The target is a DUF1433 domain-containing protein, possibly just one domain of it: MKESEKQALFQEAEAKAVKYFKDKYEMNVVITSKELLPEMALDSIAMEGHVVDQEDQEFTISYDYNDKKIKNFGMSPAIKAAIIEKGHDPFAK

The starting design is a 115-residue nanobody: EVQLVESGGGLVQAGESLRLSCAASGSISSAKMAGWYRQPPGKQREGVAAIFRFGFPMYAESVKGRFAISKANAKNTVYLQMNSLRPEDTAVYYCKVTTRDGDYWGQGTQVTVSS

Computed backbone of the complex, before any changes:
């Protein structure tokens, strides 16, 4: 994969992750790392981040760039609690 | 700095199981990712399984349903349970841990599956 293609996928993945949290939980998030997983033949970008100004409200999330879908994510206890306080269900699909 | 040591490899017959262990010299509870990679003879290294910080696993399609990755934070150890082994699973298996400070790799353990 060319470096320019990798950076384009990273921008796409970050935008999808940010939009996912904004649309679903009304949260503004920061993506702090992105890793392309071509070595695993998973066609995914793994990302880590947290809610803006709330560094303990952490998550991991993946973006499948063939399906164009957010998949496979984890959440810290702090971000789960914050989602519930906003009136949302962190366990809902 | 984290040092990783793999163990549990060996010679087995097709259809048998092996459990690989990856012992870390430091805490892996906050690691971004821990995973297993393999390098078959004469081929490029490929990803097998990964487990992310909050416990969610991902697998290569060729091993789904046969392999299971897990992490024991209290023991600073990552495991790979390999069931229904096939000759094409023959490879050197490497553990990788990704932290905020960078990537760390083990030295590898040989797995050989005979028909």
């Amino acid at each position: 994969m060319k470096e320019s293609e990798k950076q384009a996928l990273f921008q796409e993945a970050e935008a999808k992750a940010v939009k996912y949290f904004k649309d679903k939980y009304e949260m503004n998030v920061v993506i702090t790392s992105k890793e392309l997983l071509p070595e695993m033949a998973l066609d995914s970008i793994a990302m880590e981040g947290h809610v803006v100004d709330q560094e303990d409200q952490e998550f991991t999330i993946s973006y499948d760039y063939n399906d164009k879908k957010i998949k496979n994510f984890g959440m810290s206890p702090a971000i789960k609690a914050a989602i519930i306080e906003k009136g949302h269900d962190p366990f809902a699909k | 700095e984290v040092q990783l040591v793999e163990s549990g490899g060996g010679l087995v017959q097709a259809g048998e199981s092996l459990r690989l262990s990856c012992a870390a010299s430091g805490s892996i509870s906050s690691a971004k990712m821990a995973g297993w990679y393999r390098q078959p003879p004469g081929k490029q290294r490929e990803g097998v399984a990964a487990i992310f910080r909050f416990g969610f696993p991902m697998y290569a399609e060729s091993v789904k349903g046969r392999f299971a990755i897990s992490k024991a934070n209290a023991k600073n150890t990552v495991y790979l349970q390999m069931n229904s082994l096939r000759p094409e699973d023959t490879a050197v298996y490497y553990c990788k841990v990704t932290t905020r400070d960078g990537d760390y790799w083990g030295q590898g353990t040989q797995v050989t599956v005979s028909s």

How it sits is uncertain, as the prediction finds no dependable placement for it on the target. All structures and outcomes here are computed from modelled complexes, not measured. Each round changes the incumbent, the best design so far, and is compared with it. Changes are always in the nanobody, and numbering is sequential along each chain, not an antibody scheme.

## Round 1

Phe54→Ser and Met58→Asn, both in CDR2, rank worse. Two hydrophobic side chains become small and polar, but neither design docks convincingly, so no contact accounts for the drop. The start remains the incumbent.

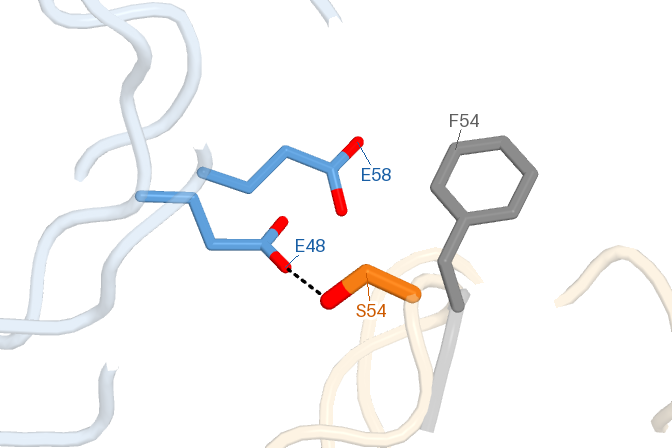
Phe54→Ser near target Glu48 and Glu58, with the old binder laid onto the new pose; in close-ups the old side chain is gray, the new one orange and the target's residues blue. These views use one predicted model apiece and draw its polar contacts as dashes; the description keeps to bonds found in a majority of the models.

## Round 2

With Phe54→Val and Phe56→Thr, the ranking is about the same. Swapping two CDR2 rings for short, branched side chains leaves the placement unresolved, and neither change is kept.

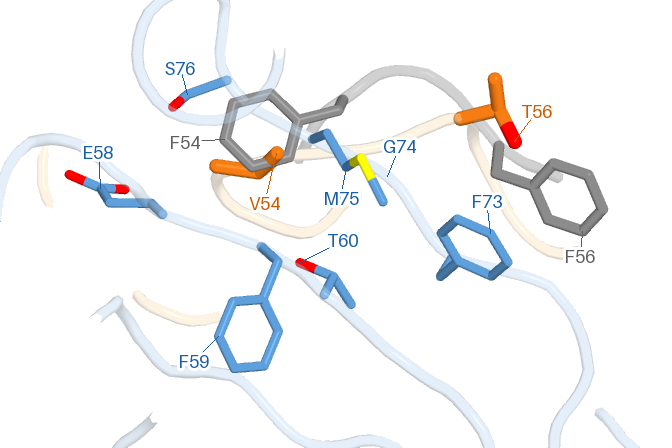
Phe54→Val and Phe56→Thr with target Glu58 to Thr60 and Phe73 to Ser76.

## Round 3

Phe56→Met and Tyr59→Asn, in CDR2, rank far better. A well-defined pose appears, with binder Met56 lying against the target's strand residues Ala46, Thr60, Ile61, Ser62, Asn72 and Phe73. Binder Asn59 only grazes target Met40 and Leu42. Flexible methionine may mould to the strands better than a rigid ring, though either change could be responsible. Both enter the new incumbent.

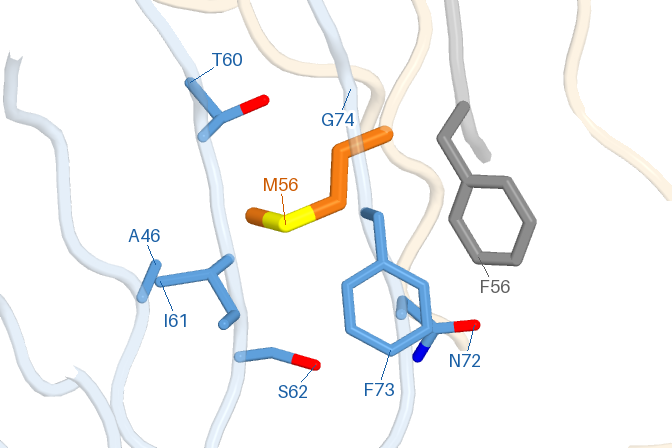
Phe56→Met with target Ala46, Thr60 to Ser62 and Asn72 to Gly74.

## Round 4

Arg53→Leu with Phe54→Trp ranks far worse, and the pose becomes unreliable. In the incumbent, binder Arg53 forms a salt bridge with target Glu58 and a backbone hydrogen bond to Thr60. Binder Phe54 rests on target Glu58, Phe59, Gly74, Met75 and Ser76. Leucine cannot pair with an acid, and tryptophan may be too large for that patch.

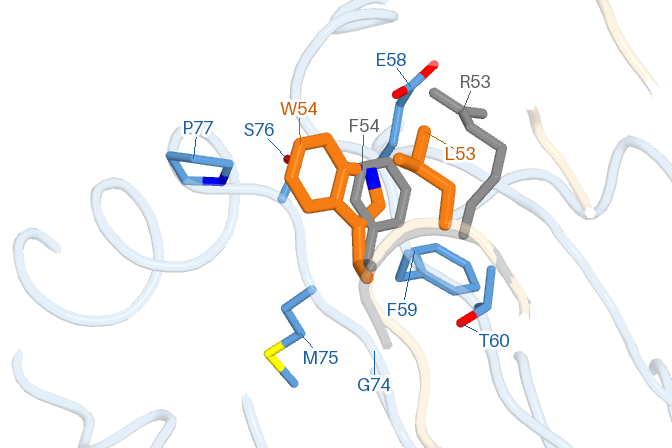
Arg53→Leu and Phe54→Trp with target Glu58 to Thr60 and Gly74 to Pro77.

## Round 5

The pair Phe54→Ile and Asn59→Phe ranks far worse. Binder Ile54 reaches target Thr60 but gives up Gly74 and Ser76, while the new ring at binder position 59 just brushes target Leu42. Binder Phe52 and Met58 gain some packing, but the backbone hydrogen bonds from binder Arg53 to target Thr60 and binder Pro57 to target Asn72 disappear. The loop seems to sit less snugly.

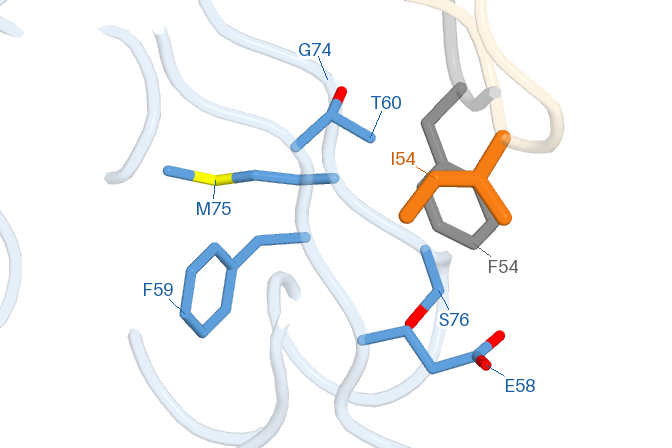
Phe54→Ile with target Glu58 to Thr60 and Gly74 to Ser76.

## Round 6

Met56→Tyr and Met58→Leu also rank far worse. Binder Tyr56 only skims target Asn72 and Phe73, where methionine spread across the strands. Binder Leu58 keeps target Leu42 but trades Ser44 and Ala46 for Asn72. Packing is also lost between binder Ala50 and target Met40, and between binder Pro57 and target Asn72. Stiffer side chains plausibly follow this surface less well.

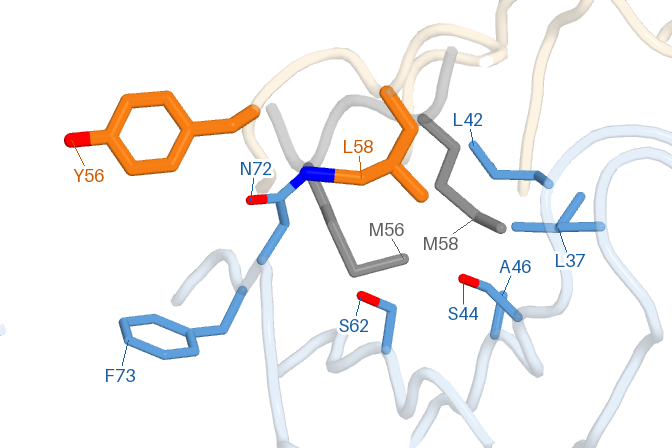
Met56→Tyr and Met58→Leu with target Leu37, Leu42, Ser44, Ala46, Ser62, Asn72 and Phe73.

## Round 7

Combining Asn59→Tyr with Asp103→Glu in CDR3 gives a far worse rank. The design no longer docks with any certainty. Binder Asp103 has no lasting contact to lose, so suspicion falls on the restored tyrosine, which may crowd target Met40 and Leu42.

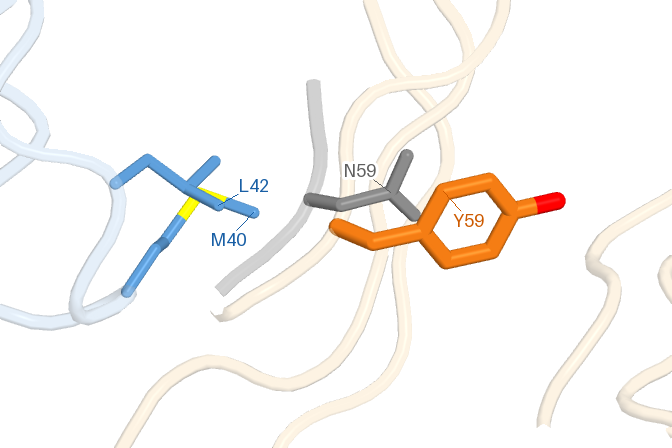
Asn59→Tyr with target Met40 and Leu42.

## Round 8

Arg53→Ile and Phe54→Trp rank far worse. As in round 4, the bridge to target Glu58 is removed, the ring over target Gly74 grows, and the placement becomes doubtful. The two possible causes remain entangled.

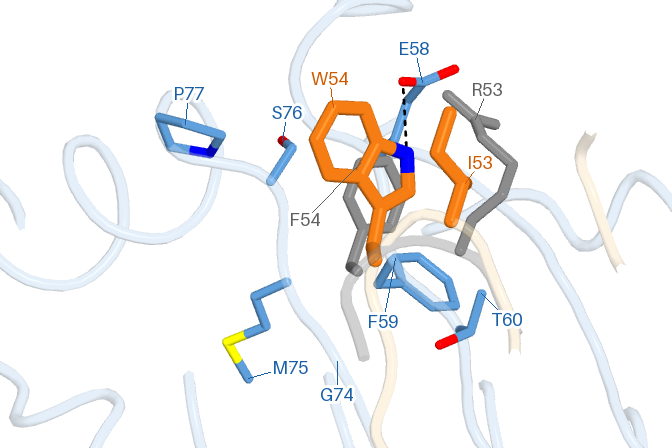
Arg53→Ile and Phe54→Trp with target Glu58 to Thr60 and Gly74 to Pro77.

## Round 9

Ser30→Asn in CDR1, together with Asn59→Tyr, ranks far worse. Binder Ser30 makes no consistent contact, yet the pose is lost again. Tyrosine at binder position 59 has now accompanied that loss with two different partners, suggesting that its removal mattered in round 3.

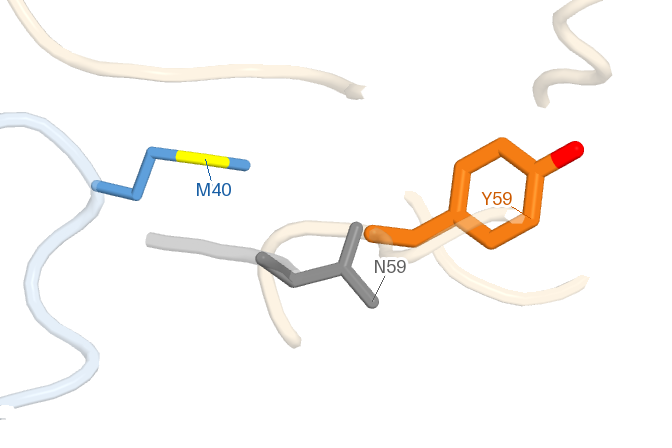
Asn59→Tyr with target Met40.

## Round 10

Phe54→Asn with Met56→Trp ranks far worse and leaves no trustworthy pose. The binder's two most broadly packed side chains change at once. Asparagine offers little nonpolar surface to target Phe59 and Met75, and tryptophan may not fit between target Thr60 and Asn72.

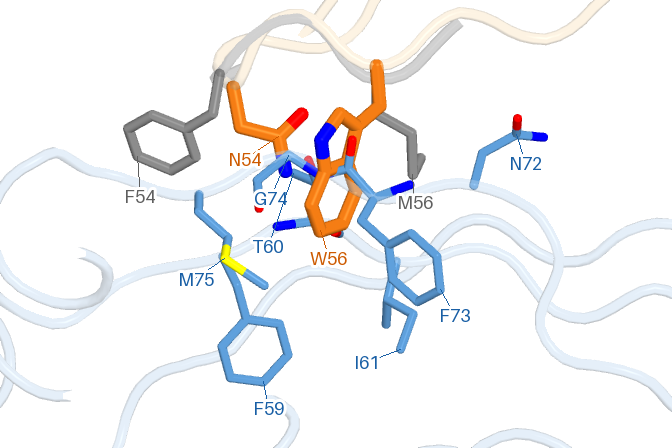
Phe54→Asn and Met56→Trp laid onto the earlier design's pose, with target Phe59 to Ile61 and Asn72 to Met75.

## Round 11

Asn59→His and the CDR3 change Lys96→Gln leave the rank essentially level. Binder His59 lightly touches target Leu42, Gln96 drops lysine's faint contact with target Glu39, and binder Met58 shifts from target Ala46 to Ser62. Position 59 evidently can hold a small polar ring. The incumbent stays.

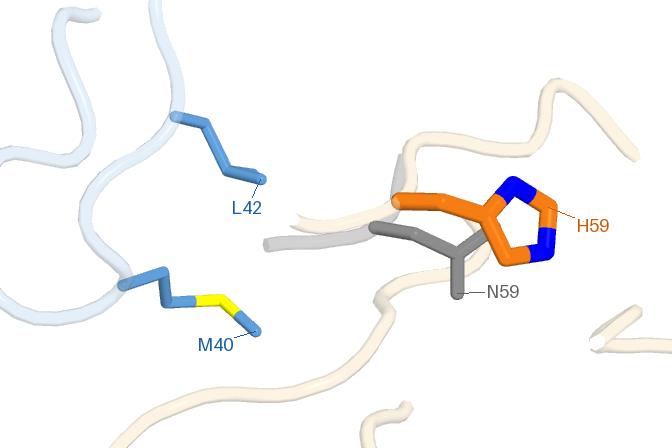
Asn59→His with target Met40 and Leu42.

## Round 12

Arg53→Val and Pro57→Ser rank about even with the incumbent. Binder Val53 loses the bridge to target Glu58 but retains the backbone bond to Thr60. Binder Ser57 loses proline's packing and backbone bond to target Asn72, which binder Met58 now meets as both methionines leave target Ala46. The salt bridge looks dispensable here, pointing toward Trp54 as the trouble in rounds 4 and 8. Neither change is kept.

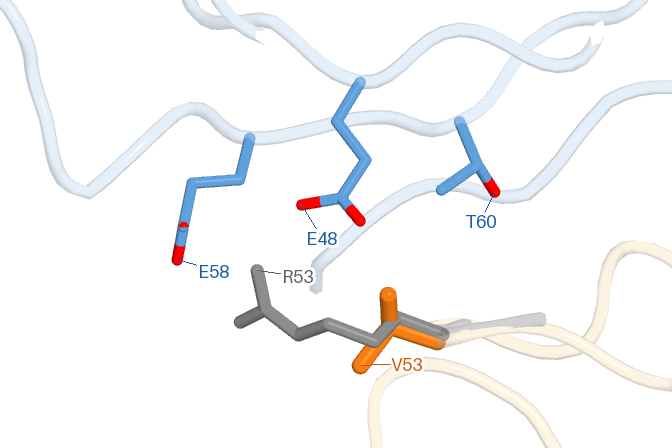
Arg53→Val with target Glu48, Glu58 and Thr60.

## Round 13

A design with Lys32→Ile in CDR1 and Phe54→Ser ranks far worse. Binder Lys32's salt bridge to target Glu35 goes, along with the ring covering target Phe59 and Met75, and no reliable pose survives. Either loss could be the cause.

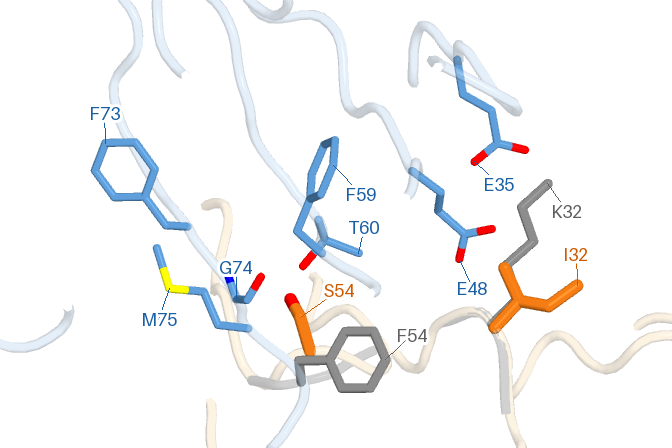
Lys32→Ile and Phe54→Ser laid onto the earlier design's pose, with target Glu35, Glu48, Phe59, Thr60 and Phe73 to Met75.

## Round 14

Arg53→Lys and Phe54→Ile rank far worse. Binder Lys53 still pairs with target Glu58 but lacks the backbone bond to Thr60, and Ile54 covers much of the old patch, missing Ser76. Binder Tyr37, Phe52 and Pro57 lose, respectively, packing on target Glu39, packing on Leu37 and the bond to Asn72. Both Ile54 variants shed the same backbone bonds, so phenylalanine's flat shape may help seat the loop.

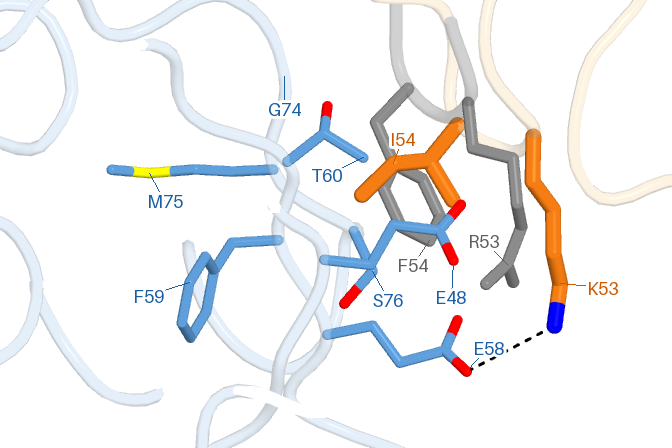
Arg53→Lys and Phe54→Ile with target Glu48, Glu58 to Thr60 and Gly74 to Ser76.

## Round 15

With Phe52→Asn and Lys96→Arg, the design ranks far worse and its placement turns uncertain. Binder Phe52 in CDR2 covers target Leu37 and Ala46, a nonpolar spot that asparagine suits poorly. That is the likelier cause, since binder Lys96 hardly reaches target Glu39.

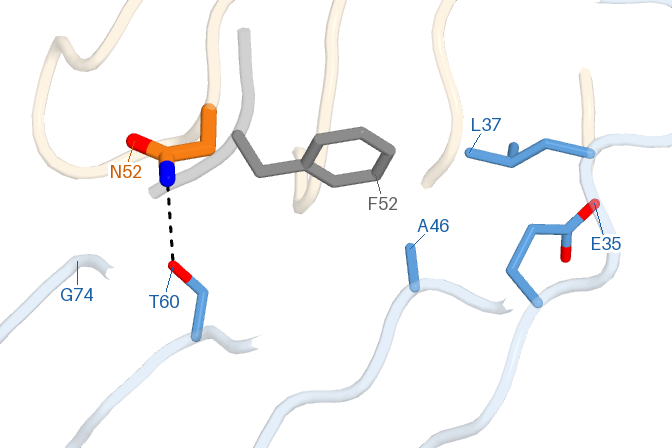
Phe52→Asn with target Glu35, Leu37, Ala46, Thr60 and Gly74.

## Round 16

Met33→Arg in CDR1 and Pro57→Leu rank better. Binder Met33 has no stable contact, whereas Arg33 forms a salt bridge with target Glu35. Binder Leu57 only grazes target Asn72, without proline's backbone bond. Binder Met58 moves from target Ser44 to Ser62, and binder Ala50 and Met56 leave target Met40 and Ala46, respectively. The new charge pair may outweigh these losses, but it is not tested alone. Both changes join the incumbent.

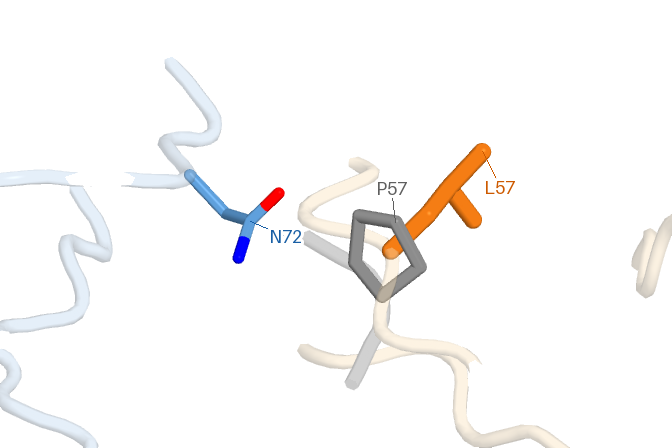
Pro57→Leu with target Asn72.

## Round 17

Arg53→Phe plus Asn59→Ser ranks worse. Binder Arg53 by now bridges both target Glu48 and Glu58, and phenylalanine keeps only the backbone bond to Thr60. Binder Ser59 makes the same light contacts as asparagine. A ring between two acids is the probable cost, although round 12 shows that losing the charge need not hurt.

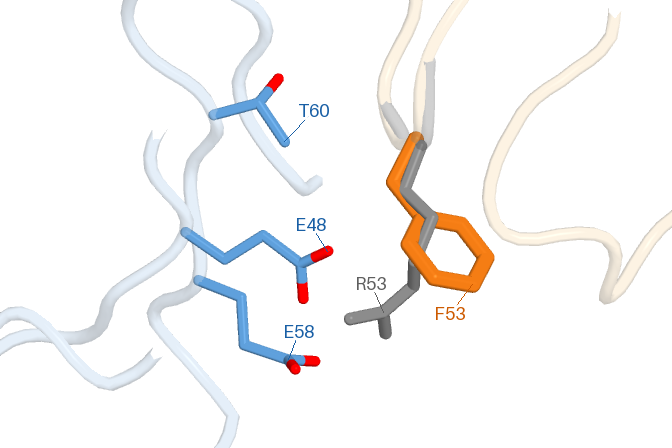
Arg53→Phe with target Glu48, Glu58 and Thr60.

## Round 18

Ala34→Leu in CDR1 and Thr98→Glu in CDR3 rank better. Neither position holds a lasting contact with the target before or after, and binder Lys32 loses its bridge to target Glu35. The contacts do not explain the gain. Both changes are kept.

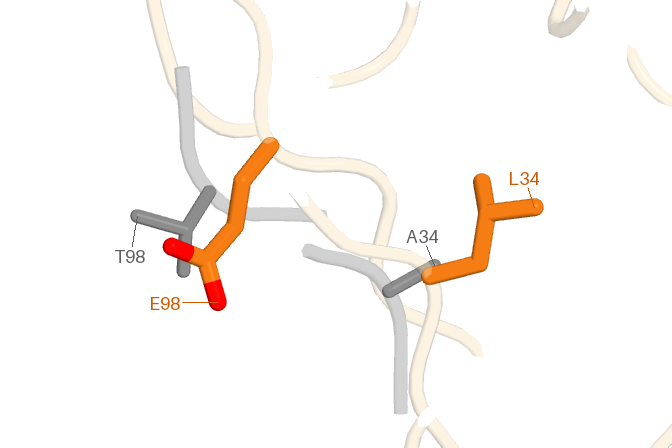
Ala34→Leu and Thr98→Glu, with no target residue close enough to be drawn.

## What this target wants

The best design overall is that of round 18: EVQLVESGGGLVQAGESLRLSCAASGSISSAKRLGWYRQPPGKQREGVAAIFRFGMLMNAESVKGRFAISKANAKNTVYLQMNSLRPEDTAVYYCKVETRDGDYWGQGTQVTVSS

It carries Met33→Arg, Ala34→Leu, Phe56→Met, Pro57→Leu, Tyr59→Asn and Thr98→Glu. It ranks far better than the start, with a confidently predicted interface.

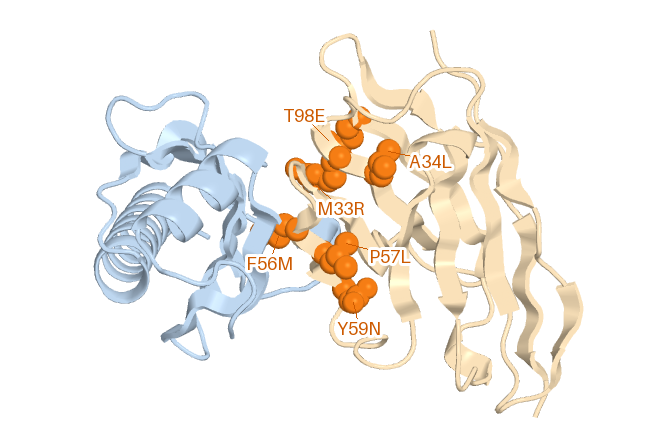
The whole final complex, target pale blue and binder pale orange, with side chains that differ from the start as orange spheres.

The predictions favor a binder that lays CDR2 across the target's strands. That means phenylalanine at binder position 52 over target Leu37 and Ala46, and at 54 over target Glu58, Phe59 and Gly74 to Ser76. Flexible methionines suit binder position 56, across target Thr60 to Ser62, Asn72 and Phe73, and position 58, against target Leu37 and Ser62. In the final model, backbone hydrogen bonds tie binder Arg53, Phe54 and Leu57 to target Thr60, Met75 and Asn72, respectively. Framework Tyr37 and Gly47 hold target Glu39 through packing and a backbone bond.

Around this core, the models favor positive charges facing the target's acids: binder Arg33 at Glu35 and binder Arg53 at Glu48 and Glu58, though position 53 can tolerate valine. Binder position 59 does best with a modest polar side chain such as asparagine or histidine.

The predictions disfavor replacing the binder's Phe52 or Phe54, putting an aromatic ring at position 56, or putting tyrosine or phenylalanine at 59. Because every round pairs two changes, these preferences are inferences, firmest where they recur with different partners.